Designing a minibinder against a RES domain-containing protein

The target is a RES domain-containing protein from Pseudomonadota, and the sequence used here may represent just one domain of it. Its binding site is largely helical, with hydrophobic side chains among charged and polar ones, and extends onto several loops.

Target sequence: MRAFIQRLVGAHPLLSLQWGPGQRFRRARRLSDDDALPARVEEIAWRSGVATQGRANPAGFPVIYLADRRETAFREVGADDHRTVVAEFIIREGNDIRIVPIGELGQIQRRGRGWLSGDTSTMISGTLNACSLEEAQSLLITDMFLFECLTNAQNDYGISSEVAVSIFDKMPIVSAIAFPSRRQHGGINLAVRTQGFWDKWGVVSIQCGLATHLACGYYRFSERRDVVGITCSGGLRWDTQMHDDNSTIALAPPWAPREQPYPD

Starting minibinder, 76 residues: SVEFLKSLYDELSDVYDEEFGDVPDDDPDLKMVKRFLEAFGALIPALEDGDKEKVNEVIDDLADKVDSSDYDFDDD

Backbone model:
């Protein structure tokens, strides 16, 4: 299977897209009853060290998993009556990333609309219509196969992680793979390489609250506390007040380790 | 042109024969790869013949199998 995937991905054209600033992506972490609020950014982002295998990363190849929506992130971590931290990440102004959307071509062909919304689905449809028939048809079949490899993994991510690393190896400019959530209907997951992440991305908000699953991926999120500041070294400063309104405190500019007043 | 697809199909078929030669016929990964190769192999002559109905049939058949494959929402 590994050699087959490497050869297919290596030889077959892959659709890639350029994303700029404007959309927020979310990552959630459940807290146990005994857990304190996170004190540091890496407690919600990632810790340095050896990456364990995930769906879209082999062992030793670190990625951060983000979701399109807060509810997708909550569903992915199984939040139900849990204190849950959610962080919002954004591509910072003046930056672009390149992504590979897996499963989106097949979804557009079957449904006329992809999982990605707005201009992205229009760009994919335009790309398919600009391809030769042979290219468009083989892209669709290959997208369906790679989608199965990536999403049908359950306990052994050897095959799904090989799809991901083969894409990243083929296209070093690609920093992320977008794929449908298995847990949240219509939800999108994004696996982003941690290498160079802070050059492009920043933290817009961090909240902690009580996440309660109501039905079918709809959540109540109550008793919220906001991070009101992040230190240069990544220390989180939490607000002392709780609220139930549907607002977040935006960090302006979005926080990254390299937004110091002096160059390194 | 189908020449790129023919070349790729031949290379993938060689890798398949080398990698899955001893794998049981009921292996889920083998079934998934075999299904893909059968669709890829059927696509090429349909494109050469200009048979648009067959091209659509090949793609729709694969899409139906992908939609019916078990994404097992009960594993939650």
């Amino acid at each position: 299977m590994r050699a087959f995937i490497q050869r297919l991905v290596g030889a077959h054209p892959l659709l890639s897209l350029q994303w700029g600033p404007g959309q927020r992506f979310r990552r959630a972490r459940r807290l146990s009853d005994d857990d304190a609020l996170p004190a540091r950014v890496e407690e919600i982002a990632w810790r340095s060290g050896v990456a364990t295998q995930g769906r879209a990363n082999p062992a030793g190849f670190p990625v951060i998993y983000l979701a399109d929506r807060r509810e997708t992130a909550f569903r992915e971590v199984g939040a139900d009556d849990h204190r849950t931290v959610v962080a919002e990440f954004i591509i910072r102004e003046g930056n672009d990333i390149r992504i590979v959307p897996i499963g989106e071509l097949g979804q557009i062909q079957r449904r006329g609309r992809g999982w990605l919304s707005g201009d992205t689905s229009t760009m994919i449809s335009g790309t398919l219509n600009a391809c030769s028939l042979e290219e468009a048809q083989s892209l669709l079949i290959t997208d369906m196969f790679l989608f199965e490899c990536l999403t049908n993994a359950q306990n052994d991510y050897g095959i799904s992680s090989e799809v991901a690393v083969s894409i990243f190896d083929k296209m070093p400019i690609v920093s992320a793979i977008a794929f449908p959530s298995r847990r949240q209907h219509g939800g999108i997951n994004l696996a982003v390489r941690t290498q160079g992440f802070w050059d492009k991305w920043g933290v817009v908000s961090i909240q902690c609250g009580l996440a309660t699953h109501l039905a079918c991926g709809y959540y109540r999120f109550s008793e919220r506390r906001d991070v009101v500041g992040i230190t240069c070294s990544g220390g989180l400063r939490w607000d002392t007040q709780m609220h139930d309104d549907n607002s977040t405190i935006a960090l302006a500019p979005p926080w990254a380790p390299r937004e110091q007043p002096y160059p390194d | 042109s189908v020449e790129f697809l023919k070349s790729l199909y031949d290379e993938l078929s060689d890798v398949y024969d080398e990698e899955f030669g001893d794998v049981p016929d009921d292996d889920p990964d083998l079934k998934m790869v075999k299904r893909f190769l059968e669709a890829f192999g059927a696509l090429i002559p349909a494109l050469e013949d200009g048979d648009k109905e067959k091209v659509n049939e090949v793609i729709d058949d694969l899409a139906d199998k992908v939609d019916s494959s078990d994404y097992d929402f009960d594993d939650d």

The site includes target F4, L8, I141, M144 and F145, together with target Q137, E148 and several arginines. The binder meets it with three helices and a C-terminal tail. All structures and binding effects described here come from computation, and none has been measured. Each design is compared with the baseline, meaning the best design so far, which is initially the starting sequence.

1. The design combining E19D, D29F, F36D and I59T scores far below the baseline and is set aside. It has no reliable modelled placement, so any explanation rests on the old contacts. The shorter D19 may not reach the backbone of target residues M1 to F4, where E19 hydrogen-bonds, and D36 puts a charge where F36 lay against target F4, L8, I141 and F145.

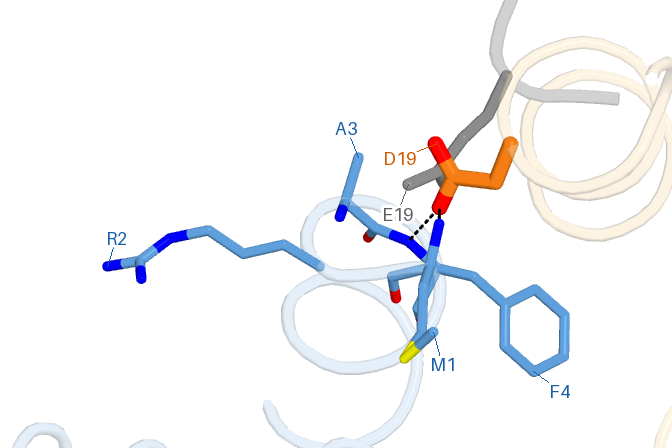
E19D near target M1, R2, A3 and F4, with the old side chain in gray, the new in orange and target residues in blue. Only one of the repeated predictions is pictured each time, with dashes for its possible hydrogen bonds; the text follows the consensus of the predictions, so the two can differ.

2. With L8M and F36N, predicted affinity is lower, and the baseline stands. The binder shifts, and its residue 8 moves from target H12 to target F4 and L8. Binder N36 still touches target F145 and hydrogen-bonds to target E148, but gives up the ring's other hydrophobic contacts, a plausible source of the loss.

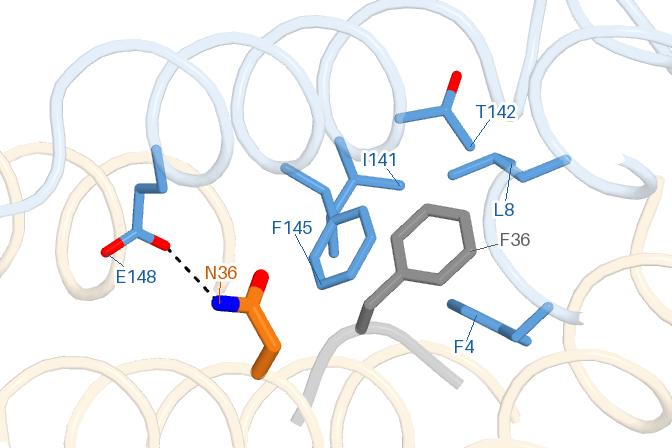
F36N among target F4, L8, I141, F145 and E148.

3. R35L alone is disfavored by the calculation and is dropped. Binder R35, in helix 2, forms a salt bridge with target E148, whereas leucine finds no lasting partner. This suggests that the acidic side chain is better met by a charged or polar residue.

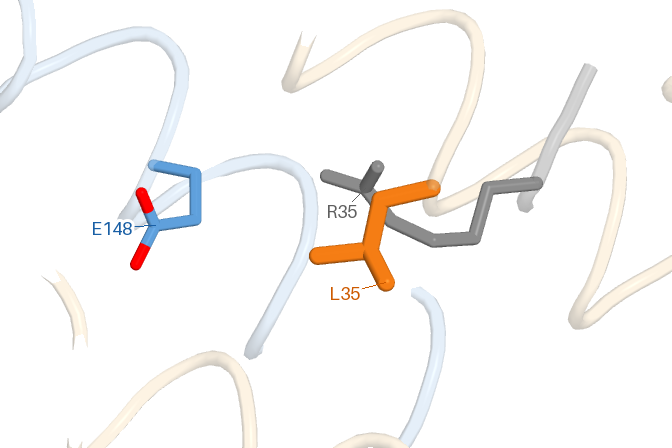
R35L beside target E148.

4. Together, D29Y, M32I, F36N and L62H leave predicted binding about the same and are not kept. Binder Y29 hydrogen-bonds to the backbone of target C149, I32 reaches target F145, and H62 preserves the leucine's contacts with target I141 and M144. Gains among these replacements may offset the reduced packing of N36.

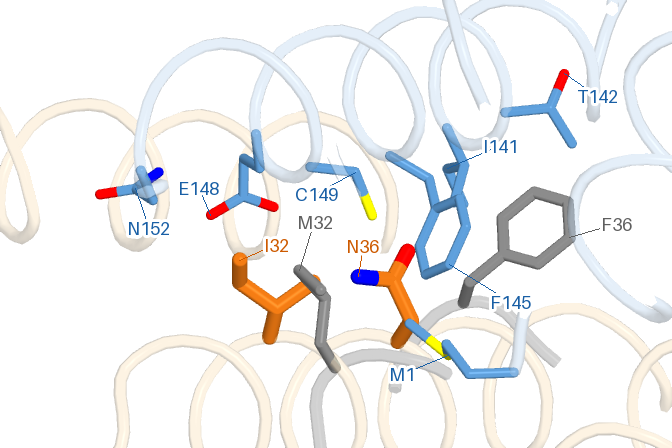
F36N and M32I with target F145, E148, C149 and N152.

5. A design carrying F20E and L47V is predicted to bind worse and is discarded. In the baseline, binder loop residue F20 rests on target M1, and L47 in helix 2 on target L133 and E134. Adding charge at one position or shortening the other could weaken this packing, although the new complex is too uncertain to tell.

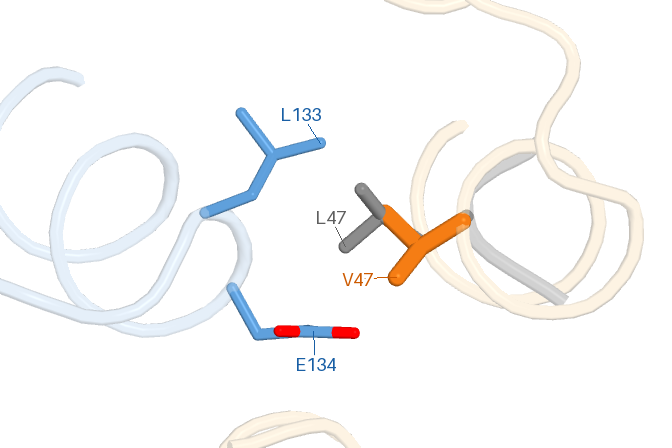
L47V near target L133 and E134, with the variant laid onto the earlier design's pose.

6. M32I, V33I, F36N and S69D give weaker predicted binding, so the baseline remains. No dependable binding geometry emerges. The helix 2 replacements alter side chains facing target F4, F145 and C149, while D69 may bring a negative charge near target E148. Their effects cannot be separated.

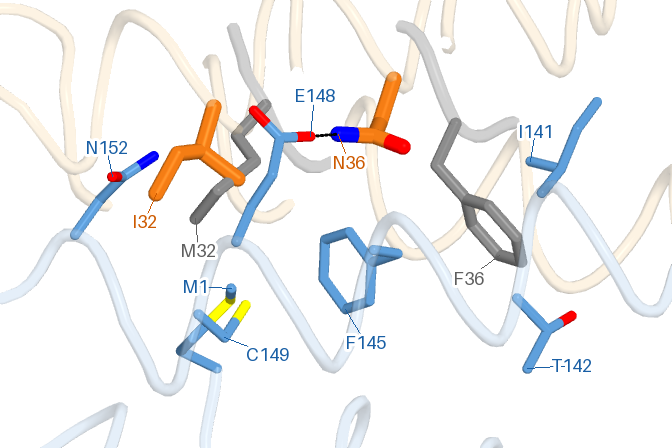
F36N and M32I near target I141, F145, E148 and C149.

7. F36N by itself scores below the baseline and is not adopted. The binder can no longer be placed with confidence. In this background, the phenylalanine's packing against target F4, L8, I141 and F145 appears to give support that a small amide cannot supply.

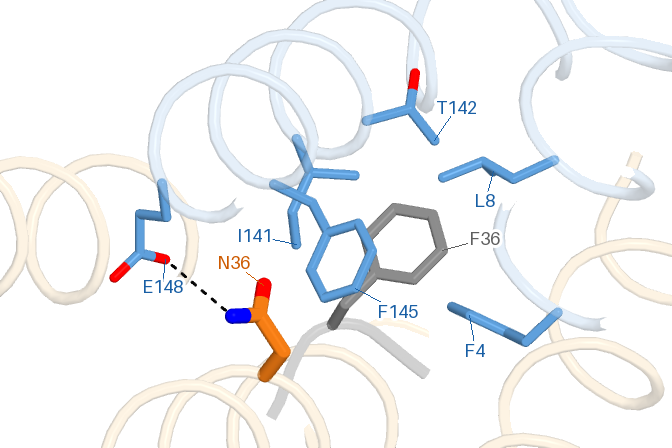
F36N with target F4, L8, I141 and F145.

8. For E11W, E19M, V33M and F36H, predicted affinity is far lower, and the starting design stays as baseline. The new arrangement is unresolved, but tryptophan cannot keep the salt bridge from binder E11 to target R7, nor methionine the hydrogen bonds from E19 to the target backbone. The hydrophobic face of helix 2 changes too, so several losses may add up.

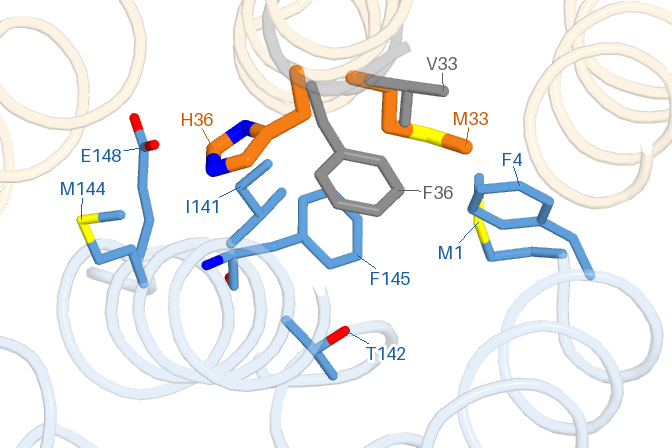
F36H and V33M near target M1, F4, I141 and F145.

9. Pairing L8M with V55S is favored by the calculation, and this design becomes the baseline. Binder M8 touches target A11 as well as H12. In helix 3, S55 hydrogen-bonds to target Q137, against which valine only packed, and binder N56 also bonds to it. A hydroxyl suits the glutamine's amide, though either replacement could account for the gain.

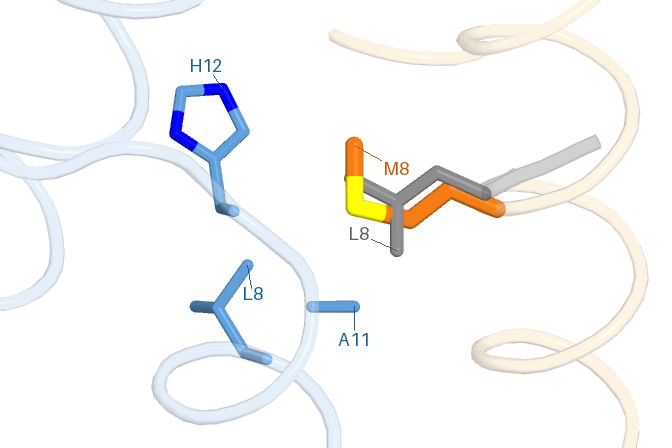
L8M beside target L8, A11 and H12.

10. With D29L and I59T, predicted affinity is essentially unchanged, and neither is retained. Binder L29 contacts target I159 as the aspartate did. T59 stays against target L140 and exchanges target Q137 for I141, apparently an even trade.

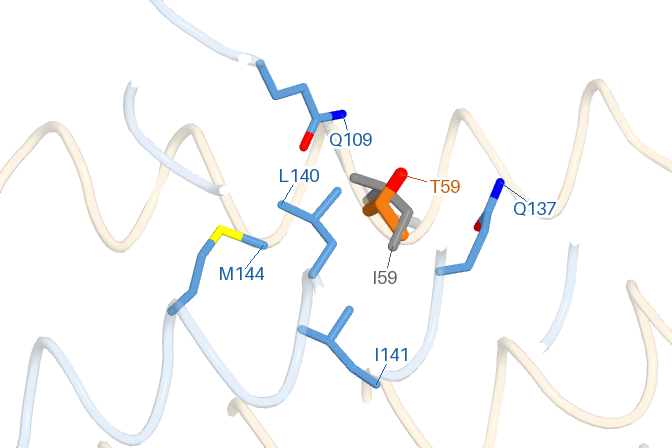
I59T among target Q137, L140 and I141.

11. V2L makes predicted binding stronger and joins the baseline. At the start of helix 1, valine only grazes target E134, whereas L2 makes a backbone hydrogen bond with it. A leucine side chain cannot form that bond, so it probably acts by reseating the helix. Consistent with this, binder F4 gains target L8 and A11, while binder M8 moves to target F4.

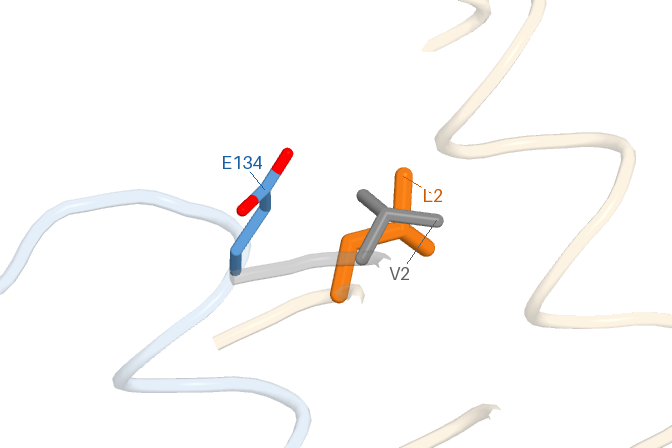
V2L beside target E134, with the old binder laid onto the new pose.

12. The design with I59Y and D76Q scores level with the baseline and is not carried forward. Binder Y59 reaches target Q109 and M144 but leaves Q137, and the hydrogen bond from binder S55 is lost. Q76 gives up a salt bridge to target R183. These gains and losses may cancel.

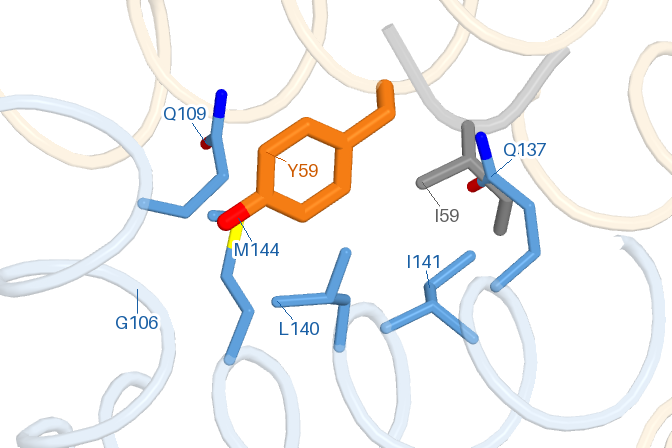
I59Y with target Q109, Q137, L140 and M144.

13. E11G, F36N, L62H and D67A yield higher predicted affinity, and all enter the baseline. G11 and A67 give up salt bridges to target R7 and R111, respectively. Binder N36 keeps target F145 and hydrogen-bonds to target E148, H62 holds target I141 and M144, and binder F4 gains target H12 and T142. F36N was disfavored alone in the starting sequence, and both designs that tolerate it contain H62. This hints at cooperation, but no design isolates the pair.

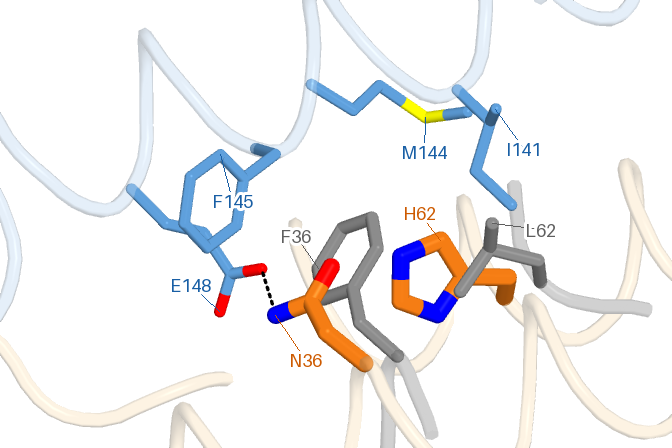
F36N and L62H against target I141, M144, F145 and E148.

14. M32I with V33I makes little difference to predicted binding, so the baseline holds. Binder residue 32 trades target I159 for F145 while keeping target E148 and C149, and I33 settles against target M1. Both positions stay hydrophobic, which may explain the tolerance.

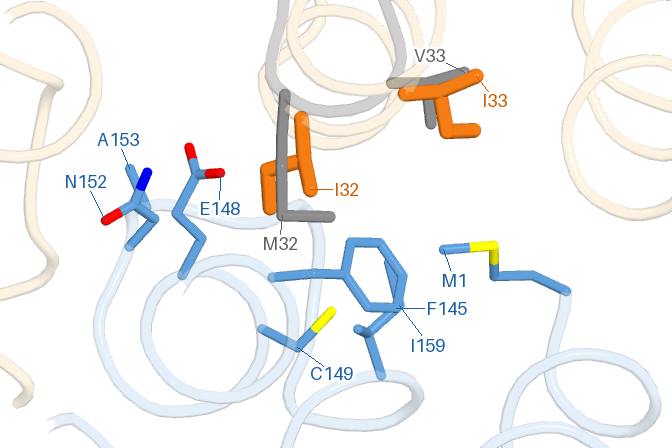
M32I and V33I near target M1, F145, E148, C149 and I159.

15. R35H is predicted to bind about as well as the baseline and is not taken up. Histidine replaces the salt bridge to target E148 with a hydrogen bond and packing. Set beside R35L, in an earlier background, this suggests that a polar partner for E148 is enough.

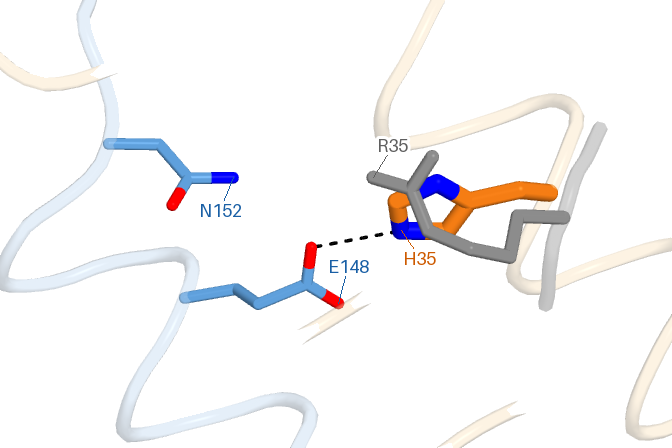
R35H beside target E148 and N152.

16. With L12A and F73L, predicted binding is far weaker, and both are rejected. Binder A12 still touches target F4, and F73 had only brushed target R183, so the local contacts do not explain the size of the drop. Alanine may support helix 1 less well, and binder D27, P28 and M32 also lose contacts with target N155, A153 and I159.

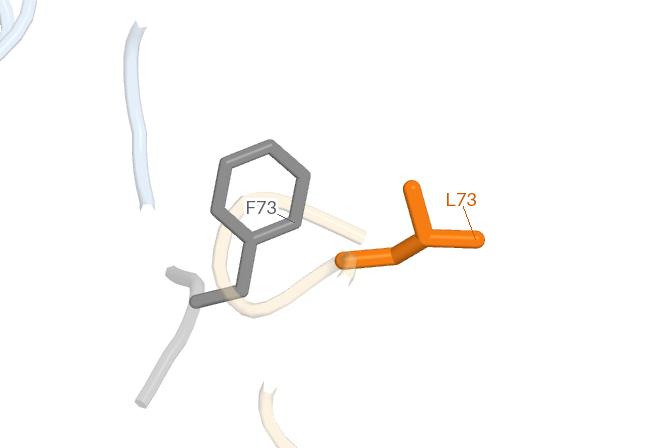
F73L, with the old binder laid onto the new pose and no target residue close enough to draw.

17. F73D is neither favored nor disfavored by the calculation, leaving the baseline in place. The aspartate adds a salt bridge from the tail to target R183 without evident benefit. Since the ring seems dispensable, L12A is the likelier cause of the preceding loss.

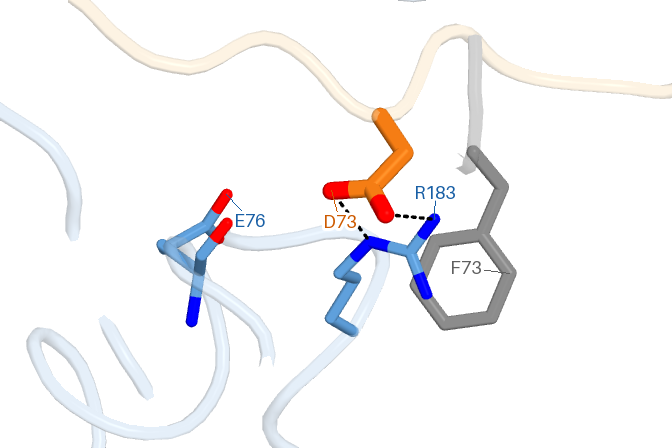
F73D near target E76 and R183, with the old binder laid onto the new pose.

The best design overall is design 13, which carries V2L, L8M, E11G, F36N, V55S, L62H and D67A. It is predicted to bind far better than the starting sequence, and its interface is modelled with confidence.

Final sequence: SLEFLKSMYDGLSDVYDEEFGDVPDDDPDLKMVKRNLEAFGALIPALEDGDKEKSNEVIDDHADKVASSDYDFDDD

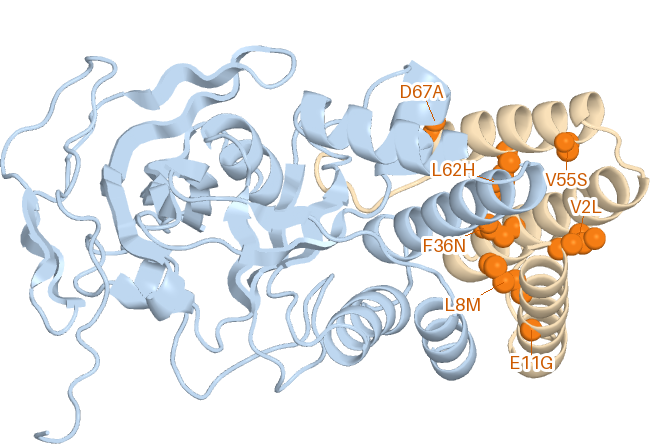
The final complex, with the target in pale blue, the binder in pale orange and side chains that differ from the start as orange spheres.

Against this target, the predictions favor hydrophobic packing supported by well-placed polar groups. In binder helix 1, that means leucine at position 2 beside target E134, and substantial nonpolar side chains at 4, 8 and 12 against target F4, L8, A11 and T142, with E19 bonding to the backbone of target M1. In helix 2, hydrophobic residues at 32, 40, 43 and 47 cover the target helix from L133 to C149, and position 35 offers a polar partner to target E148. In helix 3, the favored design presents S55 and N56 to target Q137, and H62 to target I141 and M144.

The predictions argue against leucine at binder position 35, and against removing the F36 ring in isolation, since asparagine there is favored only as part of the final combination. Shrinking binder L12 or L47 and replacing E19 or F20 also look risky, although that evidence comes from combined replacements. The acidic tail meets target R55 and R183, but a further salt bridge there brings no predicted gain.